# Substitutions in a helical minibinder against a Planctomycetia phosphoesterase

Target, a Planctomycetia phosphoesterase or possibly one domain of it: MSQIIRIGVVSDTHGHVPNTEQAVKQLREHEVSHVIHCGDIGTGAVVPLFAEWPTHFVFGNVDREKSHLQSTIEGNGQTSWGEFGELQIGDCRIAFTHGHDSVLLERLSTSGAFDIVCSGHTHVAKLEVQNDIQLLNPGALYRADPHSYAIIELPSQEIKHYQLITES

Starting binder, 72 residues: QSPRNRRMIRKEAELFRPHLREFVSVQRKYIAKKKSNKGGKDAAELADMRSHLRDLYLDMADDLKQMKRYAQ

In silico complex, binder last:
Amino acid sequence: MSQIIRIGVVSDTHGHVPNTEQAVKQLREHEVSHVIHCGDIGTGAVVPLFAEWPTHFVFGNVDREKSHLQSTIEGNGQTSWGEFGELQIGDCRIAFTHGHDSVLLERLSTSGAFDIVCSGHTHVAKLEVQNDIQLLNPGALYRADPHSYAIIELPSQEIKHYQLITES
Amino acid sequence: QSPRNRRMIRKEAELFRPHLREFVSVQRKYIAKKKSNKGGKDAAELADMRSHLRDLYLDMADDLKQMKRYAQ
């Protein structure tokens, strides 16, 4: 009997604690077991909010204090990947990068090494299929309209976007 | 210029335009809010706007950098 695994995919928090807290609440309700953060973390203040899950971070173009962010991430027992990261869960190979380095994103997307490639940067939720590879942008948790995140369900590889629900 | 490179330059230009549009919009709001900030009551909002402008500037710089890489 195969176990269903849900991976939360978020991006572009830009240090915004209130929206990140709402996303964490919603990811918990979805019963995710892993989180991928596609960069533009902003400040270290959002990092501990993901502490309940194995969380994988890449850096975006606005993440200039990389040593400090890395120390914060590792200090919370989480994983910092730098410019891109990869996971294999069962038969699913997932790459993630921020997307501001478009040469890197294109290389990951066309390499043949991955089933799903996640990116952020544009603040626009998008799911596209190229050569049987799913190209996912979860949208942004801040400075977007609407704010959004995504969930990858395995082993099916189904992907859904969700609007961030921000209770006033 | 190869067809692929022209496509990639166009893709980067499509990112640049909304970044610039948003930058102008936030800049206008920032100037207005800074002008009306009596007693410093909007300090946190102004700081957030400055951070937003910095991030948009970096986005635009990266958009142009990628266009240059494909134009060579």

The binder lay across a largely polar site. Its second helix ran from target loop residues Y142 and R143, past H14, N61 and V62, to D101 and the helical S102 and V103. Its first helix reached target S102, E106 and T122.

All structures and effects on binding described here were predicted by computer, not measured. Each candidate was built on the best design so far, the incumbent, and compared with it. Residues belong to the binder unless marked as the target's.

## 1. E12H/Q66K

E12 on the first helix and Q66 on the second both hydrogen-bonded to target S102. The candidate scored far below the incumbent, with no reliable placement on the target. Changing both partners of that serine may have loosened both helices at once.

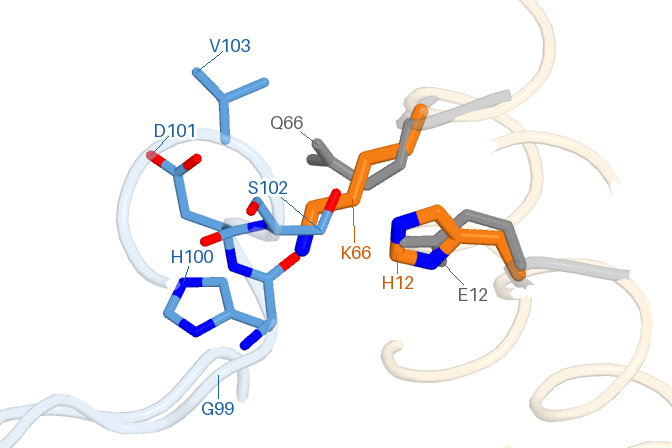
Q66K and E12H overlaid on the earlier pose near target H100, D101 and S102, with old side chains gray, new ones orange and target residues blue. Throughout, dashed lines are the polar contacts of just the one model drawn; the text counts only contacts that most of the models share.

## 2. D48V/Y70T

On the second helix, D48 hydrogen-bonded to target Y142 and formed a salt bridge with target R143, while Y70 bonded to target S102 and rested against target V103. This pair underperformed badly in silico, and its binding mode was uncertain. Valine can make neither of the aspartate's polar interactions, a plausible cost, though Y70T may have contributed.

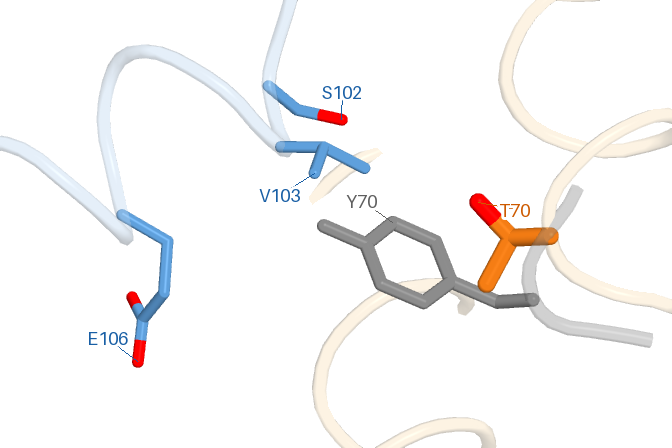
Y70T beside target S102, V103 and E106.

## 3. L15F/S51G

L15, on the first helix, leaned on target T122; S51, on the second, only grazed target R143. The result scored far below the incumbent and had no dependable pose. A phenyl ring may have fitted poorly, or glycine may have weakened the helix.

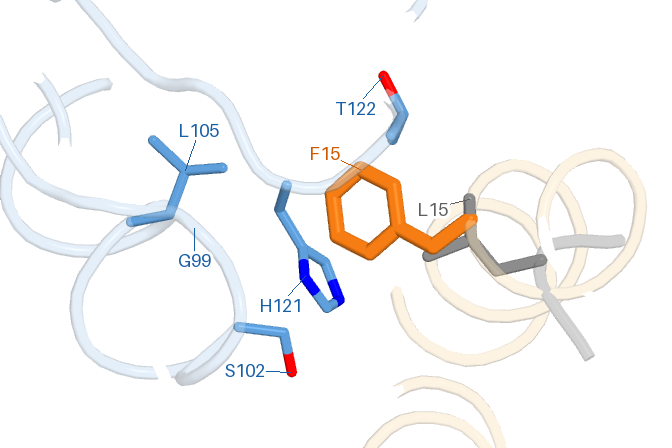
L15F near target S102, H121 and T122.

## 4. D59R/Q66L

D59 hydrogen-bonded to target N61 while lying near the like charge of target D40, and Q66 bonded to target S102. In silico, the candidate underperformed by a wide margin. No trustworthy complex emerged. Arginine might have complemented the target's acid, but any benefit was apparently outweighed by its bulk or by leucine's lack of a polar tip.

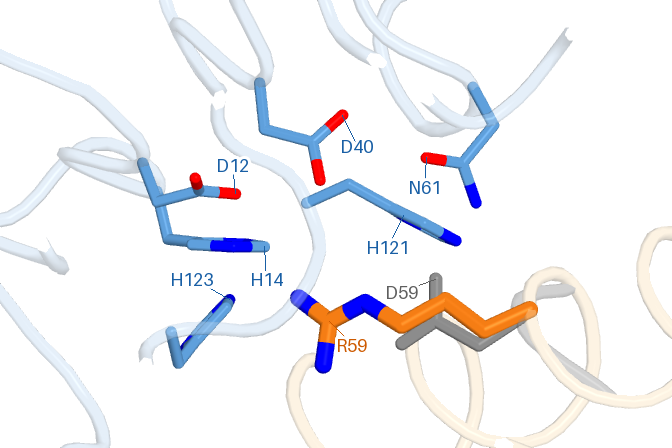
D59R overlaid on the earlier pose near target D40, N61 and H121.

## 5. R54N/D62Q

On the second helix, R54 sat close to the similarly charged target R64, and D62 hydrogen-bonded to target N61. The substitutions scored far below the incumbent, leaving the pose unresolved. Removing an apparent repulsion was not enough, and glutamine may have been too long for position 62.

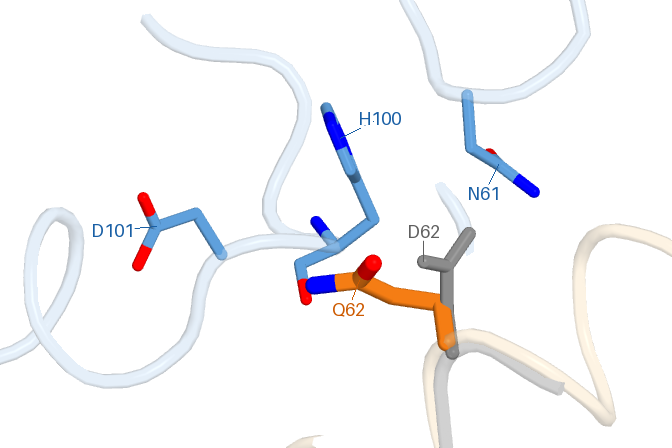
D62Q overlaid on the earlier pose near target N61, H100 and D101.

## 6. L15A/D63P

L15 contacted target T122, whereas D63 merely brushed target H121. This candidate heavily underperformed the incumbent in silico and could not be placed with confidence. Proline probably disrupted the second helix, and alanine offered less surface for packing.

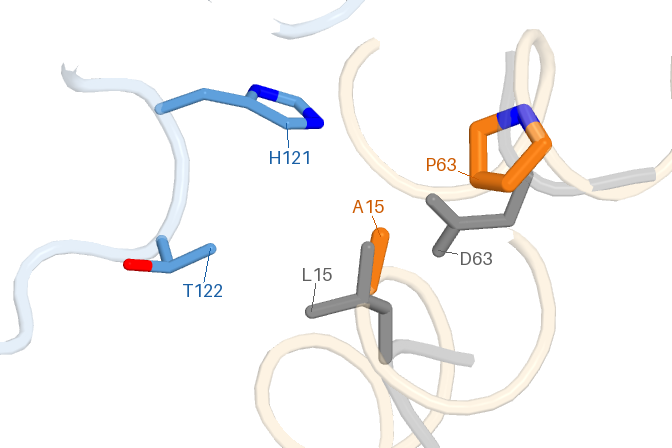
L15A and D63P near target H121 and T122.

## 7. D55L/Y70W

D55, midway along the second helix, hydrogen-bonded to target H14, packed against target H14 and V62, and paired with the charge of target R143. Y70 touched target S102 and V103. The candidate scored below the incumbent, with no credible pose. Leucine could not have kept the salt bridge, and tryptophan may have crowded the helix end.

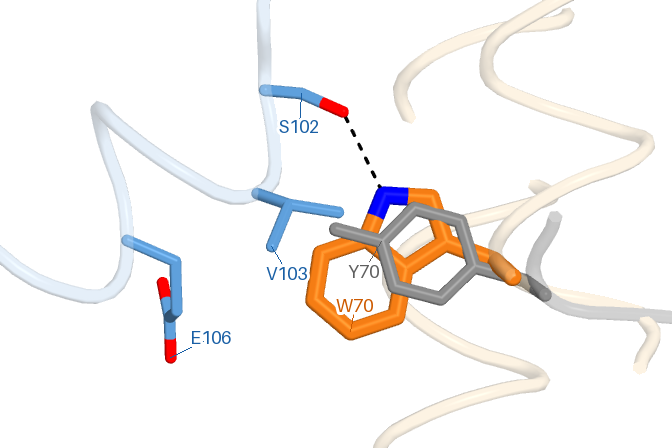
Y70W beside target S102, V103 and E106.

## 8. D62N/Y70I

D62 hydrogen-bonded to target N61, and Y70 lay on target V103 with a bond to target S102. The pair scored far above the incumbent and was carried forward.

N62 packed against target H100 and hydrogen-bonded to its backbone, while I70 only skimmed target S102 and V103. R7 gained a salt bridge to target E106, and M8 settled against target S102. Q66 gave up its original bond to that serine but packed on target H100. A neutral amide, able to donate hydrogen bonds, may have suited the loop beside acidic target D101 better than a carboxylate. Removing the tyrosine ring may also have let the helices reseat, so neither substitution could take sole credit.

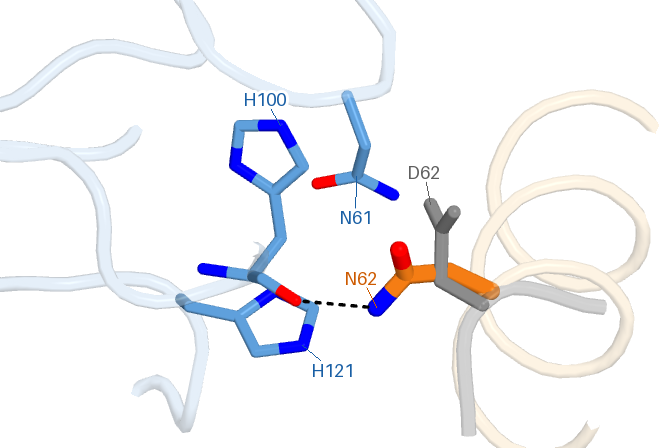
D62N among target N61, H100 and H121.

## 9. M8L/D59E

M8, on the first helix, packed against target S102 and E106; D59 bonded to target N61. Despite their conservative chemistry, the substitutions scored far below the incumbent.

L8 retained only target E106. E59 bonded to target H121 instead and remained near target D40. N62 gained packing on target N61, but Q66 lost its bonds to the backbone of target H100 and S102. The longer acid or the branched leucine may have shifted the binder off that backbone.

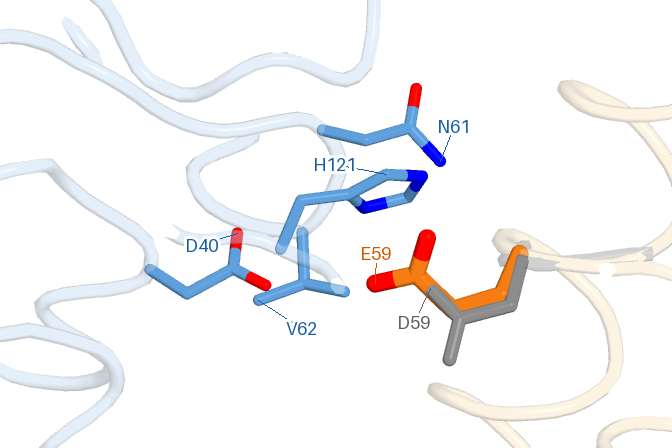
D59E among target D40, N61 and H121.

## 10. S51E/N62Y

S51 lay at the fringe of target R143, and N62 held the backbone of target H100. The candidate underperformed sharply in silico, and no convincing pose remained. Tyrosine was probably too large for the asparagine's place, although the effect of the added acid could not be separated.

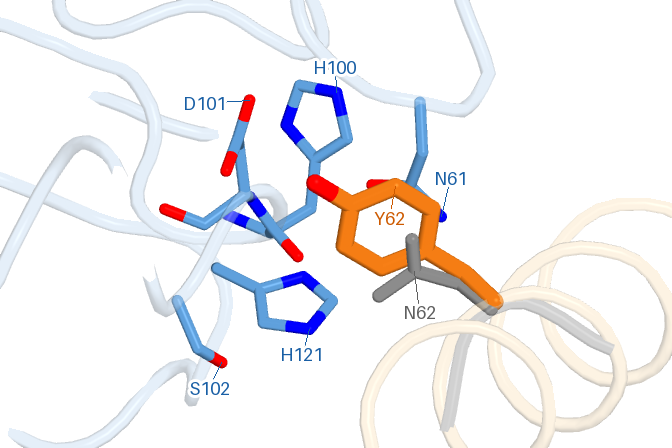
N62Y overlaid on the earlier pose near target N61, H100 and H121.

## 11. N62V/Q66N

N62 and Q66 both packed on target H100 and bonded to its backbone, and Q66 also reached the backbone of target S102. Together the substitutions scored below the incumbent.

V62 on the binder touched target N61 and H100 without a hydrogen bond. N66 kept only the backbone bond to target H100, and M8 lost target S102. The loop seemed to favor a polar group at 62 and glutamine's longer reach at 66.

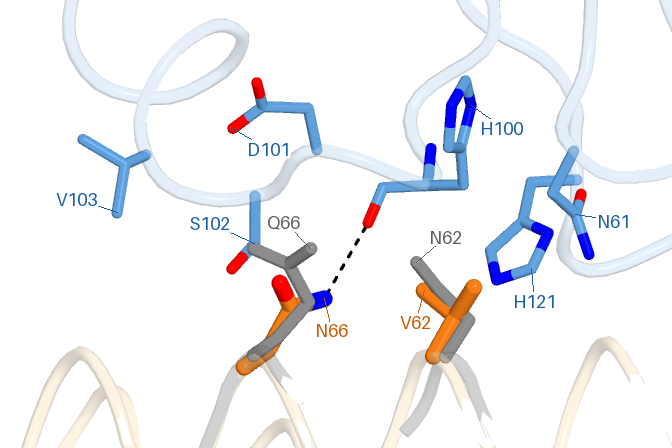
Q66N and N62V near target N61, H100 and S102.

## 12. E45A/K68R

Neither E45 nor K68, both on the second helix, made lasting contact with the target. The candidate scored about level with the incumbent and was not kept. The replacements also stayed clear of the target, consistent with the lack of effect.

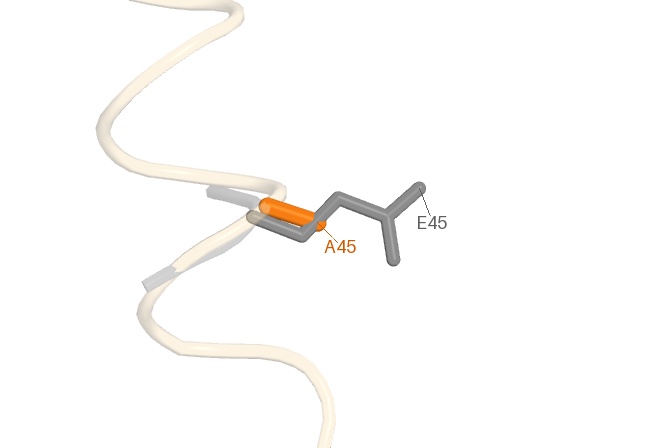
E45A, with no target residue close enough to draw.

## 13. N5S/K33L

N5 and K33 belonged to the first helix and had no stable target partners. Performance in silico was essentially unchanged, so the incumbent stayed. S5 and L33 likewise formed no persistent contacts.

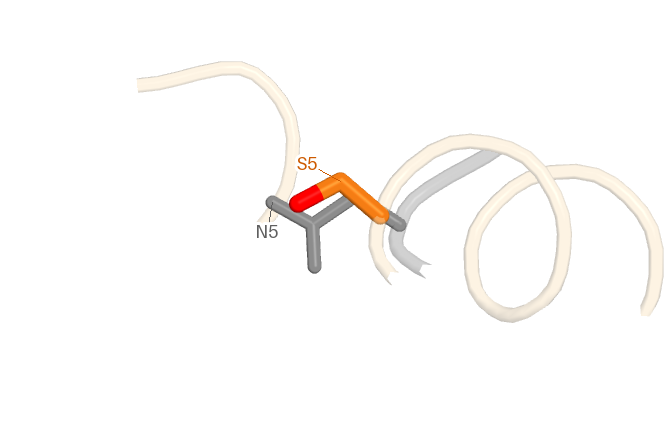
N5S, with no target residue within drawing range.

## 14. Q27L/Y57K

Q27 on the first helix and Y57 on the second had no consistent contact with the target. This candidate outperformed the incumbent in silico and replaced it. Neither L27 nor K57 engaged the target, so contacts did not explain the gain; an effect on the binder's own fold was possible.

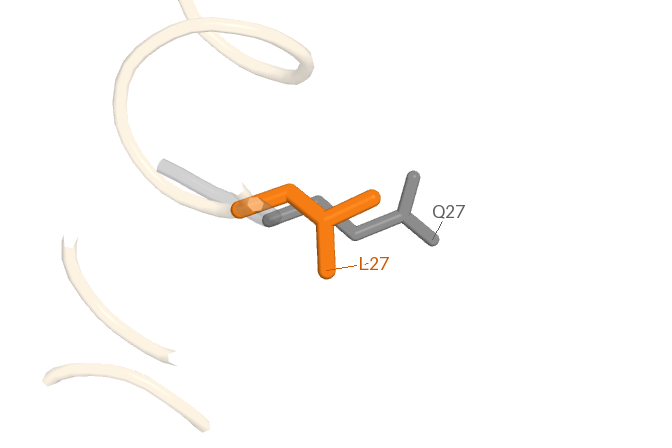
Q27L, with no target residue near enough to show.

## 15. P18A/L58I

P18 sat in the first helix without a steady target partner, and L58, in the second, packed against target V62. The pair scored above the incumbent and was adopted.

I58 kept that hydrophobic contact, and A18 made none. D48 lost its salt bridge to target R143, D55 its bond to target H14, and Q66 its packing on target H100. These losses did not account for an improvement. Replacing proline may have steadied the first helix, or isoleucine may have fitted the valine better.

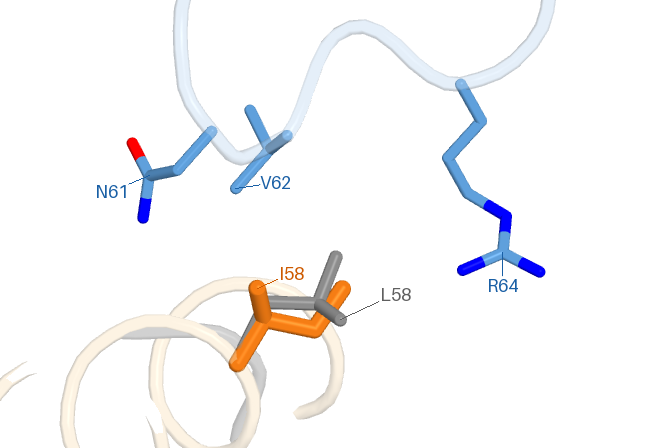
L58I beside target N61, V62 and R64.

## 16. L15K/N62S

L15 rested on target T122, and N62 packed and bonded at target H100. In silico, the candidate underperformed the incumbent.

K15 kept target T122 and added a bond to the backbone of target G99. S62 bonded to target N61 instead of H100, while I58 gained packing on target N61 and D59 on target H121. The additions apparently did not make up for leaving target H100, though burying some of lysine's charge may also have cost something.

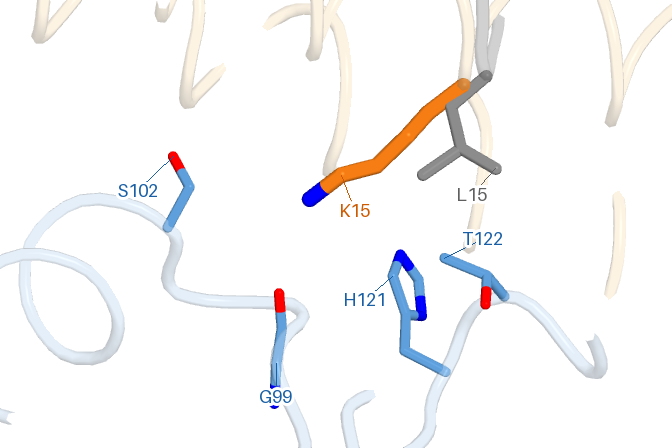
L15K near target G99, S102 and T122.

## 17. M8F/A32V

M8 spanned target S102 and E106, while A32, further along the first helix, had no regular contact. The candidate scored below the incumbent.

F8 touched only target E106, R4 lost its packing on that residue, and V32 remained out of contact. A rigid ring may have followed this surface less well than flexible methionine.

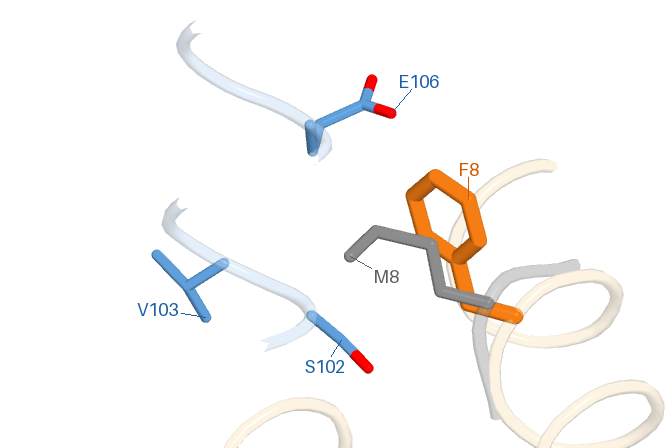
M8F beside target S102, V103 and E106.

## 18. D55S/R69M

D55 formed a salt bridge with target R143 and touched target V62. R69, near the end of the second helix, paired with target D101 and lay against target V103. Replacing both left the candidate far below the incumbent, without a well-defined pose. Losing two complementary charges was the likely cause.

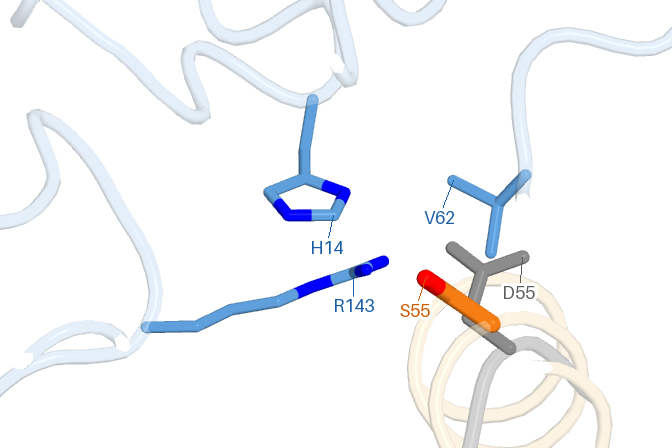
D55S overlaid on the earlier pose near target H14, V62 and R143.

## 19. M8Y/N62Q

M8 packed on target S102 and E106, and N62 engaged target H100. The candidate underperformed the incumbent greatly in silico.

Y8 packed on and bonded to target E106 but left target S102, and R4 lost its packing on target E106. Q62 preserved both interactions with target H100. Q66, however, traded its packing and backbone bond at target S102 for a bond to the serine's side chain. Either larger residue may have pushed the binder out of its close fit there.

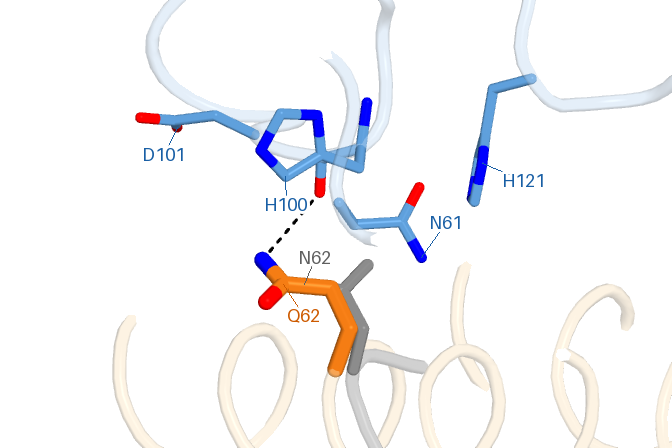
N62Q among target N61, H100 and D101.

## The resulting design

Candidate 15 was the best overall, carrying P18A/Q27L/Y57K/L58I/D62N/Y70I. It scored far above the starting binder, and its interface was predicted with confidence.

Final sequence: QSPRNRRMIRKEAELFRAHLREFVSVLRKYIAKKKSNKGGKDAAELADMRSHLRDLKIDMANDLKQMKRIAQ

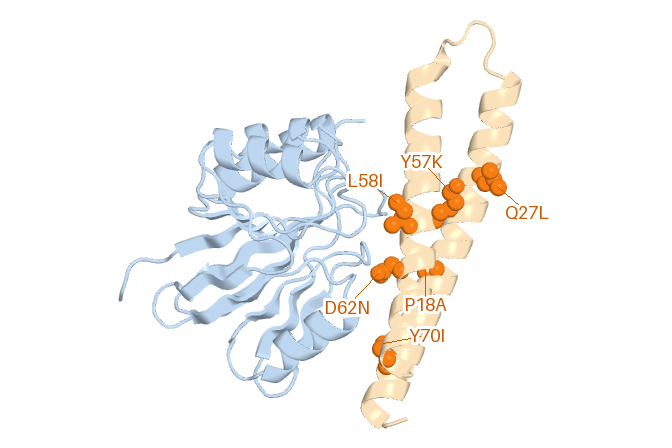
The final complex, with the target pale blue, the binder pale orange and side chains that differ from the start as orange spheres.

## What this target wants

The predictions favored short-range polar contacts along the target's H100–S102 stretch: asparagine at binder position 62 for the H100 backbone, glutamine at 66 for the S102 backbone, and glutamate at 12 for the same serine. Around these, they favored complementary charges, with R4 facing target E106, D55 facing target R143 and R69 facing target D101. D48 bonded to target Y142, H52 packed on target R143, and D59 held target N61 despite the nearby target D40.

The preferred nonpolar contacts were modest in size: methionine at 8 across target S102 and E106, leucine at 15 on target T122, and isoleucine at 58 on target V62. Tyrosine at 70 was dispensable alongside D62N. Leucine, phenylalanine and tyrosine at 8 all lost target S102, and each came in a lower-scoring candidate.

The predictions also disfavored candidates that lengthened residue 59, replaced N62 or Q66, removed the charge at 55, or put proline or glycine into the second helix. Since every substitution came paired with another, these preferences remain inferences about single positions, and actual binding is untested.